# Designing a minibinder for a BcpO-related WXXGXW repeat protein

A surface made mostly of loops, with prolines and tyrosines lying among arginines, poses a mixed chemical problem. A binder must cover nonpolar rings, satisfy exposed backbone groups and accommodate positive charge. The bacterial BcpO-related WXXGXW repeat protein presents such a site, approached here by an 88-residue minibinder, mainly through its third and fourth helices. All structures and outcomes below are model predictions, not experimental results.

Target sequence: MRYLLIALSMLLIPLTPARAEVSVGVGIHVPGVSIGINLPAYPRLVRVPGYPVYYDPGVNVNFFFYDGLYWVFQDDNWYASSWYNGPWDLVDRYEVPLYVLRVPVRYYRHPPSYFHGWRADAPPRWGDHWGRDWEQHRSGWDKWDRHSVPHPAPLPSYQRNYSGDRYPREPERQQTIRTERYRYQPREPVTQQHYQRQRDQNQKGPQDRGRGNQHDERGQDRR

Starting binder: QEFSEEEREKLYRLEQLLRQDPGSDLQEILNEAEAQGMTDPEDIIDFLEEILYEIYNNSEGGMSDDEYEIYDIAMELYDELSEAVRQQ

This is the structural model for those sequences.
Amino acid sequence: MRYLLIALSMLLIPLTPARAEVSVGVGIHVPGVSIGINLPAYPRLVRVPGYPVYYDPGVNVNFFFYDGLYWVFQDDNWYASSWYNGPWDLVDRYEVPLYVLRVPVRYYRHPPSYFHGWRADAPPRWGDHWGRDWEQHRSGWDKWDRHSVPHPAPLPSYQRNYSGDRYPREPERQQTIRTERYRYQPREPVTQQHYQRQRDQNQKGPQDRGRGNQHDERGQDRR
Amino acid sequence: QEFSEEEREKLYRLEQLLRQDPGSDLQEILNEAEAQGMTDPEDIIDFLEEILYEIYNNSEGGMSDDEYEIYDIAMELYDELSEAVRQQ
């Protein structure tokens, strides 16, 4: 009896990363993948009329900007990055922001063949393509009040200075530049997580820089 | 080097919209920018950024029609001027 209670207490003491798994509802992300995007310069972003999304009409990629992230649809997958050439995160189809899914077919510069015959002025038929289970988890994705559409995030125009050899490839440098130049507070969970991951990476490597024992700094810390 | 006629018209329209709401935080941003002398494209880009972030950060409940118009004009100018400076 006494050993059972002690064992139960030890089982209740969280030695697991259960807190690190608080994001269970977000799905699986594969950070830092290469998807063959290598634009020579900052993209020419044009607003999708009536949507809080920008696209680049000048590239042959399904390339968008929403909520402080670039979004690419390629090979039946959604990818996101805070910088226009990545590195890219693979985003679970259950976690793609609704306004990204709602972008009309006409703004897909390199549409997959299964878009053929779909209406250009409507979103892709994601429910038909990904099936009923997906659509039930994303109920209402294709219906919204056009008068309550949020405004687009400010464009990250500071990135114009970072092309070619000046492009910051490392997440730490990407986060440092963004924190200095882009005062956007993201609204989508996927964007918040991306920014948080960059901040955590910056605080950890190449070691605790210790010097800011300021655990509340954005992207900095104790070192 | 010089603003296009379209850009000057957008700047003029933006200024008029901002002046319609005296005492607002947006009007104060305009006043500060005017006091510093907005002559270089980079100064105007900084002003436009401040307008965009002020509206965005305070629009959690949605933008008014006037704020939406200000935001759209400011964003268009911001993108156009930022590209012009890059190309110089």

Each mutant is built on the incumbent, the best design so far, and compared with it. Mutations always refer to the binder.

## The proline-rich loop and its flanking arginines

Y56->S/Y68->A/Y71->I/D79->N ranks far worse than the starting design. In the incumbent, Y56 lies against target A153, P154, Y184 and R187, Y71 hydrogen-bonds to the P152 backbone, Y68 bonds to R47, and D79 pairs with R160. The mutant gives up aromatic rings and a charge together and has no reliable pose, so the losses cannot be separated.

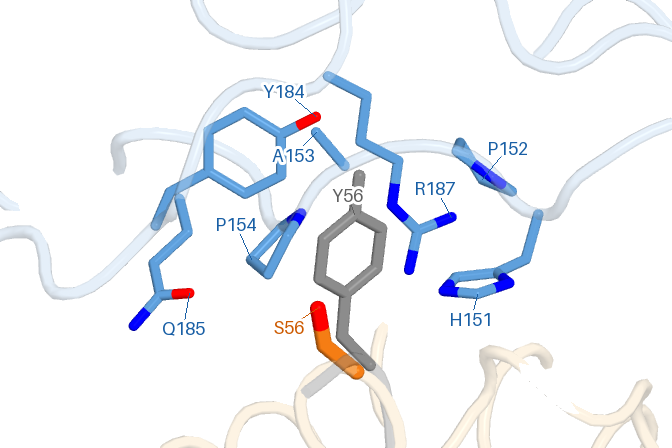
Y56->S laid onto the earlier pose near target P154, Y184 and R187, with the old side chain gray, the new one orange and target residues blue. Here and below, any dashes link polar atoms that lie close in one sampled model; the description keeps to bonds found in a majority of the models.

With M75->Q/D79->N, the modelled interaction gets weaker. Binder M75 covers target P154 and L155, nonpolar surface that probably suits an amide less well, while asparagine cannot keep D79's salt bridge to R160. The model finds no dependable placement.

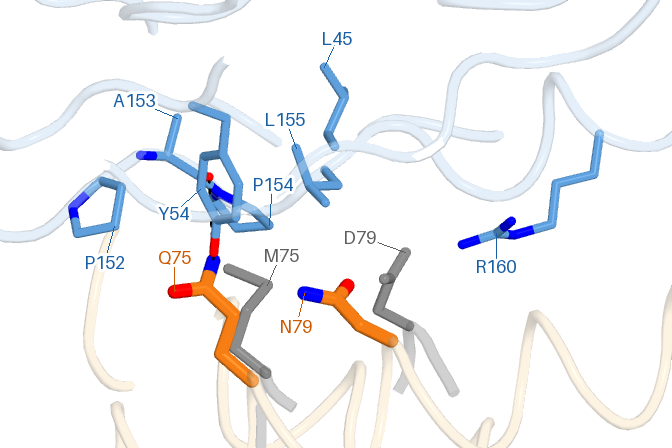
M75->Q/D79->N beside target P154, L155 and R160.

E50->D/E60->K/Y71->F/R86->K is predicted to weaken binding. These mutations shorten the acid paired with target R183, put a positive charge near R187, remove the hydroxyl available to the P152 backbone and alter a contact with R160. With the pose uncertain, any could be responsible.

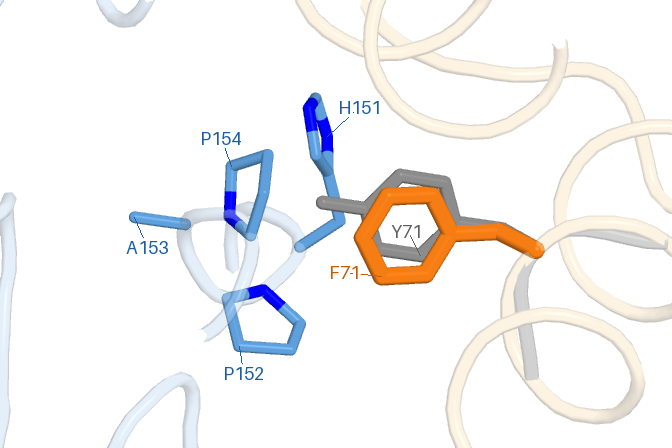
Y71->F laid onto the earlier pose, with target H151 through P154.

E50->Y/Y53->D ranks far worse. Binder E50 forms a salt bridge with target R183, while Y53 rests among P154, Y182, R183 and Y184. No convincing complex emerges, and the cost of burying aspartate among those rings is a plausible reason.

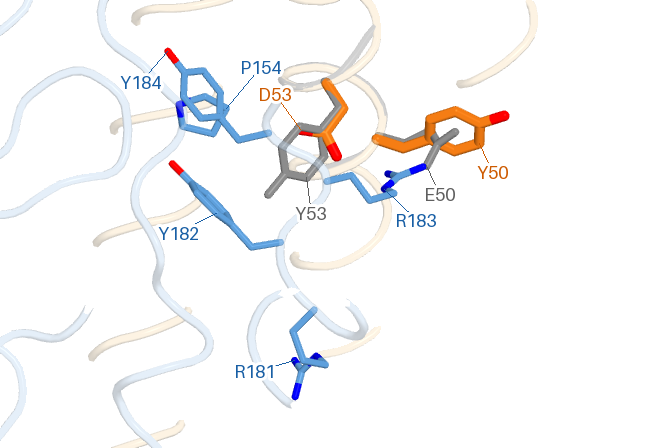
E50->Y/Y53->D laid onto the earlier pose near target P154 and Y182 through Y184.

For N57->S/E83->Q, predicted binding is much weaker. Binder N57 only grazes target R183, whereas E83 has a salt bridge to R160. Neutralizing that acid may matter, but the unresolved pose leaves N57's share unknown.

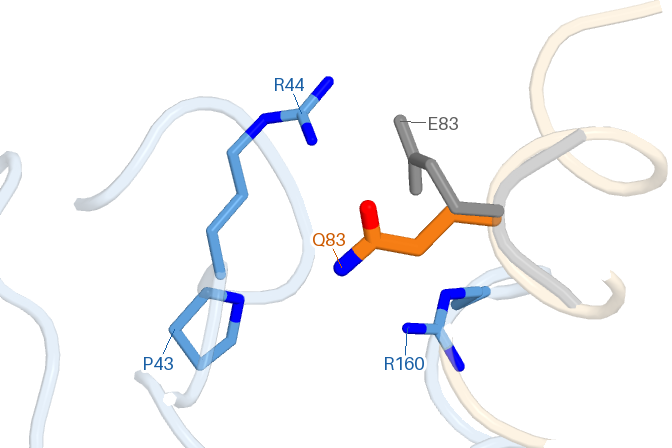
E83->Q laid onto the earlier pose, with target P43, R44 and R160.

The mutant E49->K/Y56->H also ranks far worse. Histidine is smaller than Y56 and probably cannot reproduce its packing and its hydrogen bond to target Y184. Lysine adds positive charge near R183, which E49 only brushes. The model cannot place this binder with confidence.

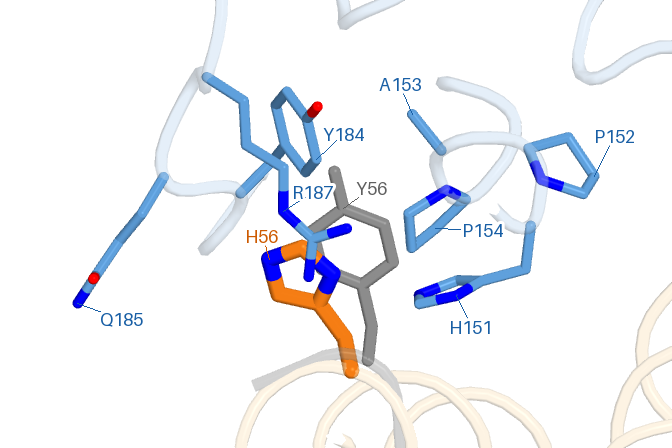
Y56->H laid onto the earlier pose near target P154, Y184 and R187.

M63->F/S82->Q weakens the modelled interaction. Binder M63 leans on target H151 and S82 on R160. Both replacements are bulkier, but without a trustworthy pose the contacts offer no explanation.

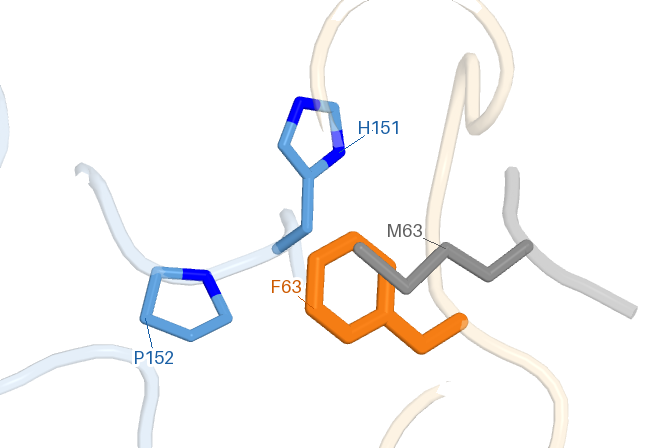
M63->F beside target H151 and P152.

## The aromatic patch and the interface rim

Y53->M/D79->E ranks better and becomes the incumbent. Binder M53 keeps tyrosine's contacts with target P154, Y182 and Y184, while E79 has no steady partner in place of R160. Elsewhere, L52 reaches P154, and Y56 and N57 bond to the backbones of H151 and Q185, respectively. The E50–R183 and D72–R47 salt bridges disappear, as does Y56's bond to Y184. Flexible methionine may let the helix settle against the loops, although neither mutation is tested alone.

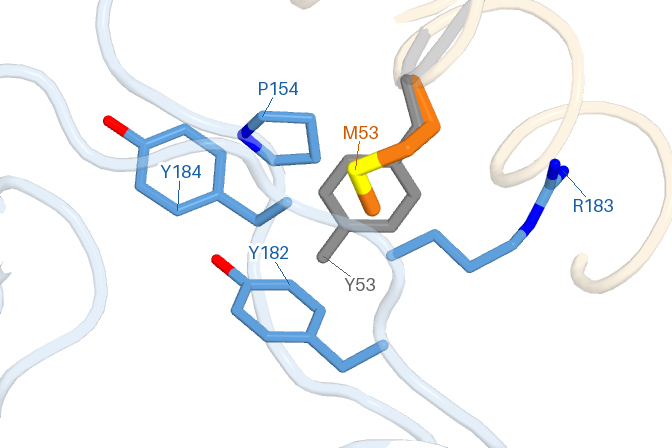
Y53->M among target P154, Y182, R183 and Y184, with the old binder laid onto the new pose.

L52->M/E60->P/D65->P/S82->Q is predicted to strengthen binding, and all four mutations are carried forward. Binder M52 still covers target P154, P60 remains marginal to R187, and P65 has no steady contact. Q82 skims S157 instead of resting on R160. Binder S59 gains a backbone hydrogen bond with R187, perhaps because the prolines stiffen the connection between the helices.

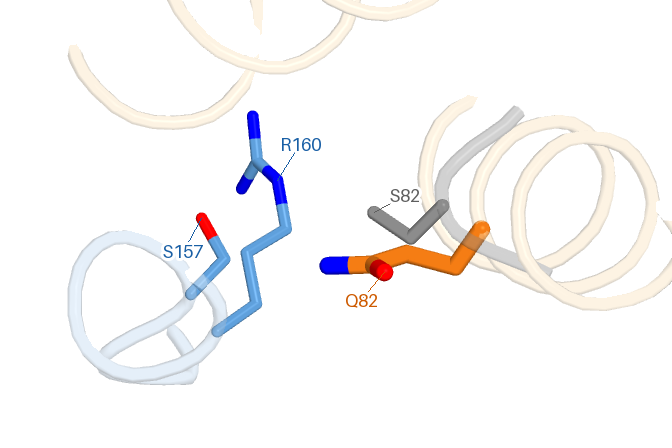
S82->Q near target S157 and R160.

P60->E/R86->Q ranks worse. Glutamine removes a like-charge encounter between binder R86 and target R44 and lies against R160 instead, where Q82 gains a hydrogen bond. However, the pose shifts and S59 loses its backbone bond to R187, consistent with P60 helping to organize the binder's loop.

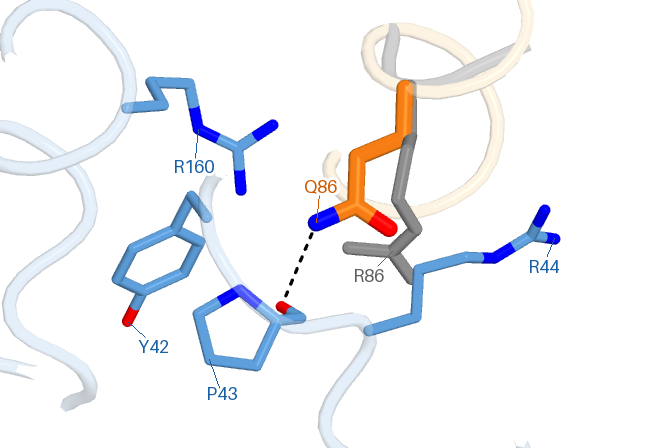
R86->Q near target R44 and R160, with the old binder laid onto the new pose.

Under Y71->F/R86->Q, the modelled interaction gets much weaker, and no reliable pose remains. Binder R86 again gives up its contact with target R44. Phenylalanine keeps a ring that could meet H151 but lacks the hydroxyl for the P152 backbone, a likely contributor to the decline.

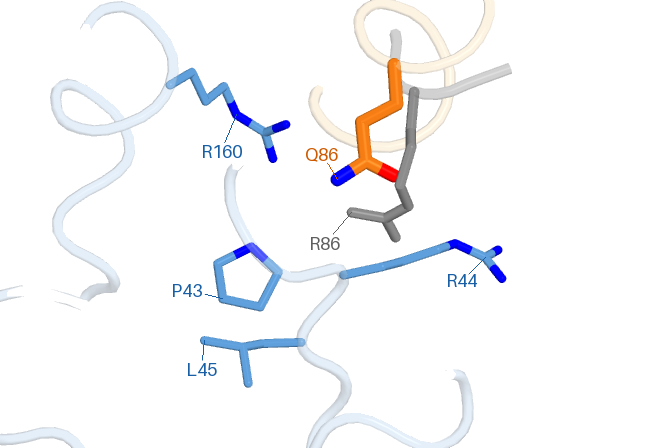
R86->Q with target P43, R44, L45 and R160.

## Packing around target H151 to P154

L48->V/M75->L ranks better, giving a new incumbent. Binder position 48 has no steady target contact with either side chain. M75, by now touching target R47, H151 and P152, becomes a leucine that touches only P152. Q82 gains a hydrogen bond to R160 and Y78 loses one to S157. Compact leucine may fit the proline well, but the contacts do not clearly account for the gain.

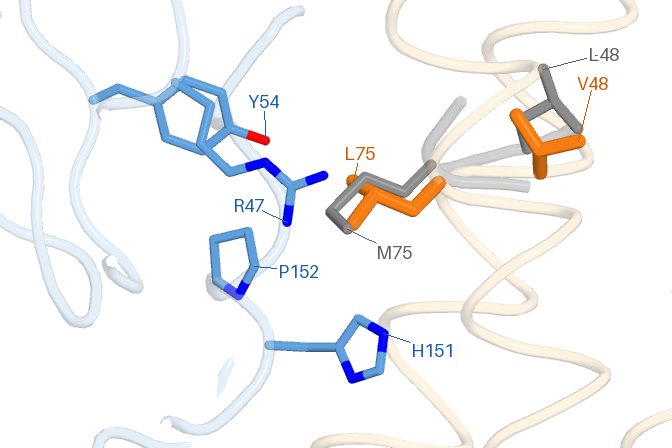
L48->V/M75->L with target R47, Y54, H151 and P152.

L75->Y/R86->F is predicted to weaken binding greatly. Binder Y75 reaches target R47 as well as P152, F86 meets R160 and makes a backbone bond with R44, and E54 gains a salt bridge to R183. Yet Y56 loses its contact with P154, and E79 loses a hydrogen bond it has acquired to target Y54. The larger rings may disturb central packing at a cost the new contacts cannot repay.

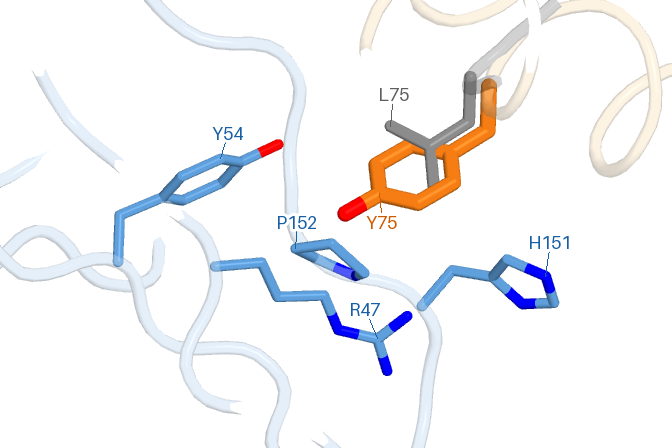
L75->Y beside target R47, Y54, H151 and P152.

E49->R/Y56->R ranks far worse. In the incumbent, E49 hydrogen-bonds to target S157, while Y56 spans H151 through P154, Y184 and R187 and bonds to the H151 backbone. The arginines probably mimic neither role and bring positive charge to an already basic site. The mutant's placement is uncertain.

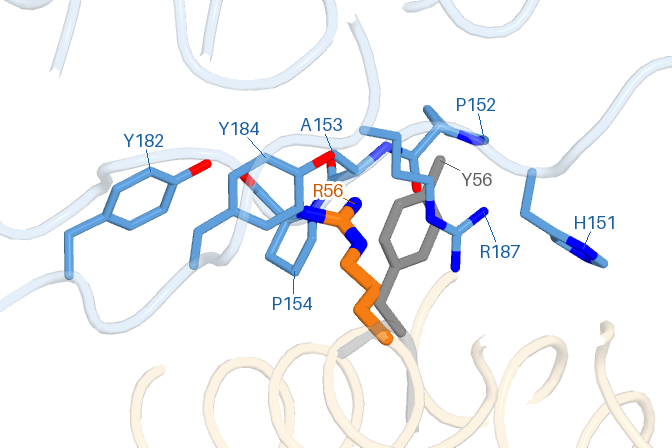
Y56->R laid onto the earlier pose near target H151 through P154, Y184 and R187.

Predicted binding falls sharply with M52->R/Y71->F. A charged side chain replaces the methionine covering target P154, and position 71 again loses the hydroxyl that can bond to P152. Either change could explain why the model settles on no credible complex.

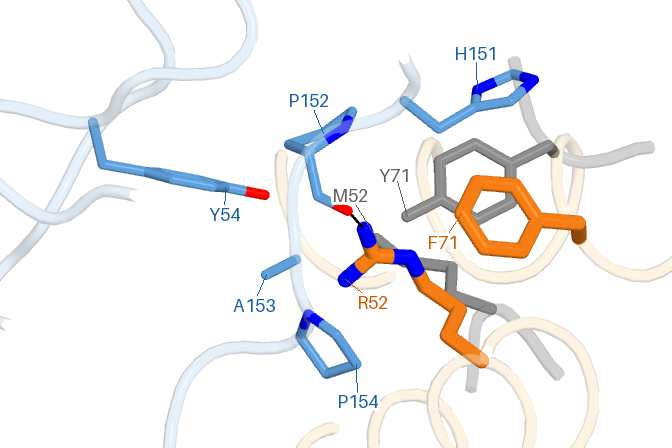
M52->R/Y71->F near target Y54 and H151 through P154.

E50->D/Y56->L/D72->W/Y78->W ranks worse. Binder L56 retains contact with target Y184 and the backbone bond to R187, but no longer reaches H151 through P154. D50 lacks the R183 salt bridge that E50 has regained. W72 trades a hydrogen bond to H151 for packing, and W78 touches Y54 and L155 without tyrosine's bond to the L155 backbone. The L75–P152 and E79–Y54 contacts also vanish. The tryptophans seem unable to compensate for reduced coverage of the proline-rich loop.

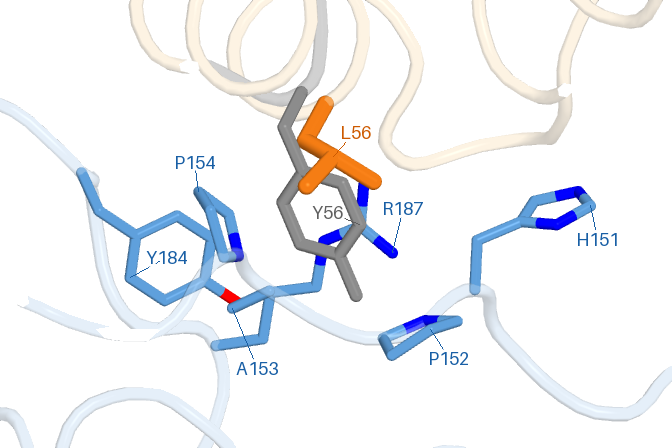
L56 replacing tyrosine (Y56->L) near target H151 through P154, Y184 and R187.

With I45->L/Y68->S, the modelled interaction gets stronger, and both mutations are kept. Binder position 45 stays peripheral, grazing target R160 instead of S157. S68 hydrogen-bonds to H151, against which tyrosine had merely rested, suggesting that a small polar group suits this spot. The gain comes despite the loss of the E50–R183 salt bridge and the Q82–R160 hydrogen bond.

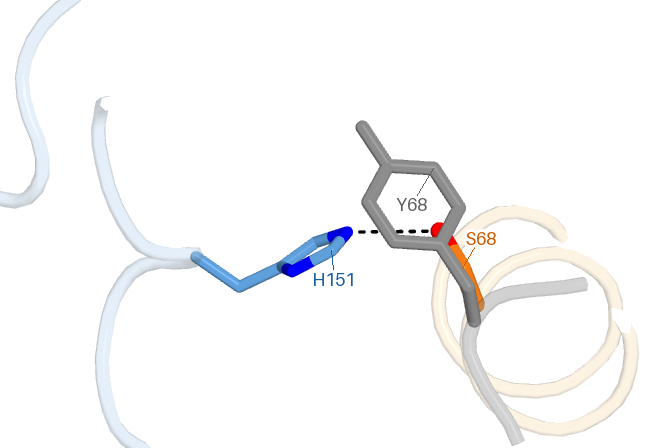
Y68->S beside target H151.

## The interface as a whole

That mutant is the best design overall. It ranks far better than the start, has a confidently predicted interface, and carries I45->L/L48->V/L52->M/Y53->M/E60->P/D65->P/Y68->S/M75->L/D79->E/S82->Q.

Final binder: QEFSEEEREKLYRLEQLLRQDPGSDLQEILNEAEAQGMTDPEDILDFVEEIMMEIYNNSPGGMSPDESEIYDIALELYEELQEAVRQQ

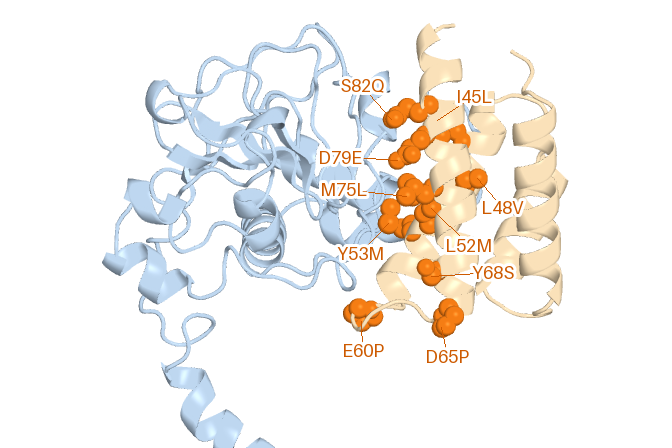
The final complex, with the target pale blue, the binder pale orange and side chains that differ from the start as orange spheres.

The predictions favor a binder that covers target H151 through L155 and Y182 through Y184 while hydrogen-bonding to their loops. Tyrosine is preferred at binder positions 56 and 71, where it combines ring packing with bonds to the target backbone. Every mutant replacing either ranks worse, although each carries other mutations. Moderately sized nonpolar side chains suit the prolines, with M52 and M53 on P154 and L75 on P152, while Y78 covers L155.

Around this core, the predictions favor polar partners: S68 and D72 for target H151, E49 for S157, N57 for the R183 and Q185 backbone, and E83 for R44. Proline at 60 may support the S59 backbone bond to R187. The starting salt bridges of E50, D72 and D79 appear dispensable, and mutants that remove the like charge at R86 show no net benefit. The changes to avoid are charged residues at 52, 53 or 56, loss of the Y71 hydroxyl, and added bulk that pulls Y56 away from the proline-rich loop.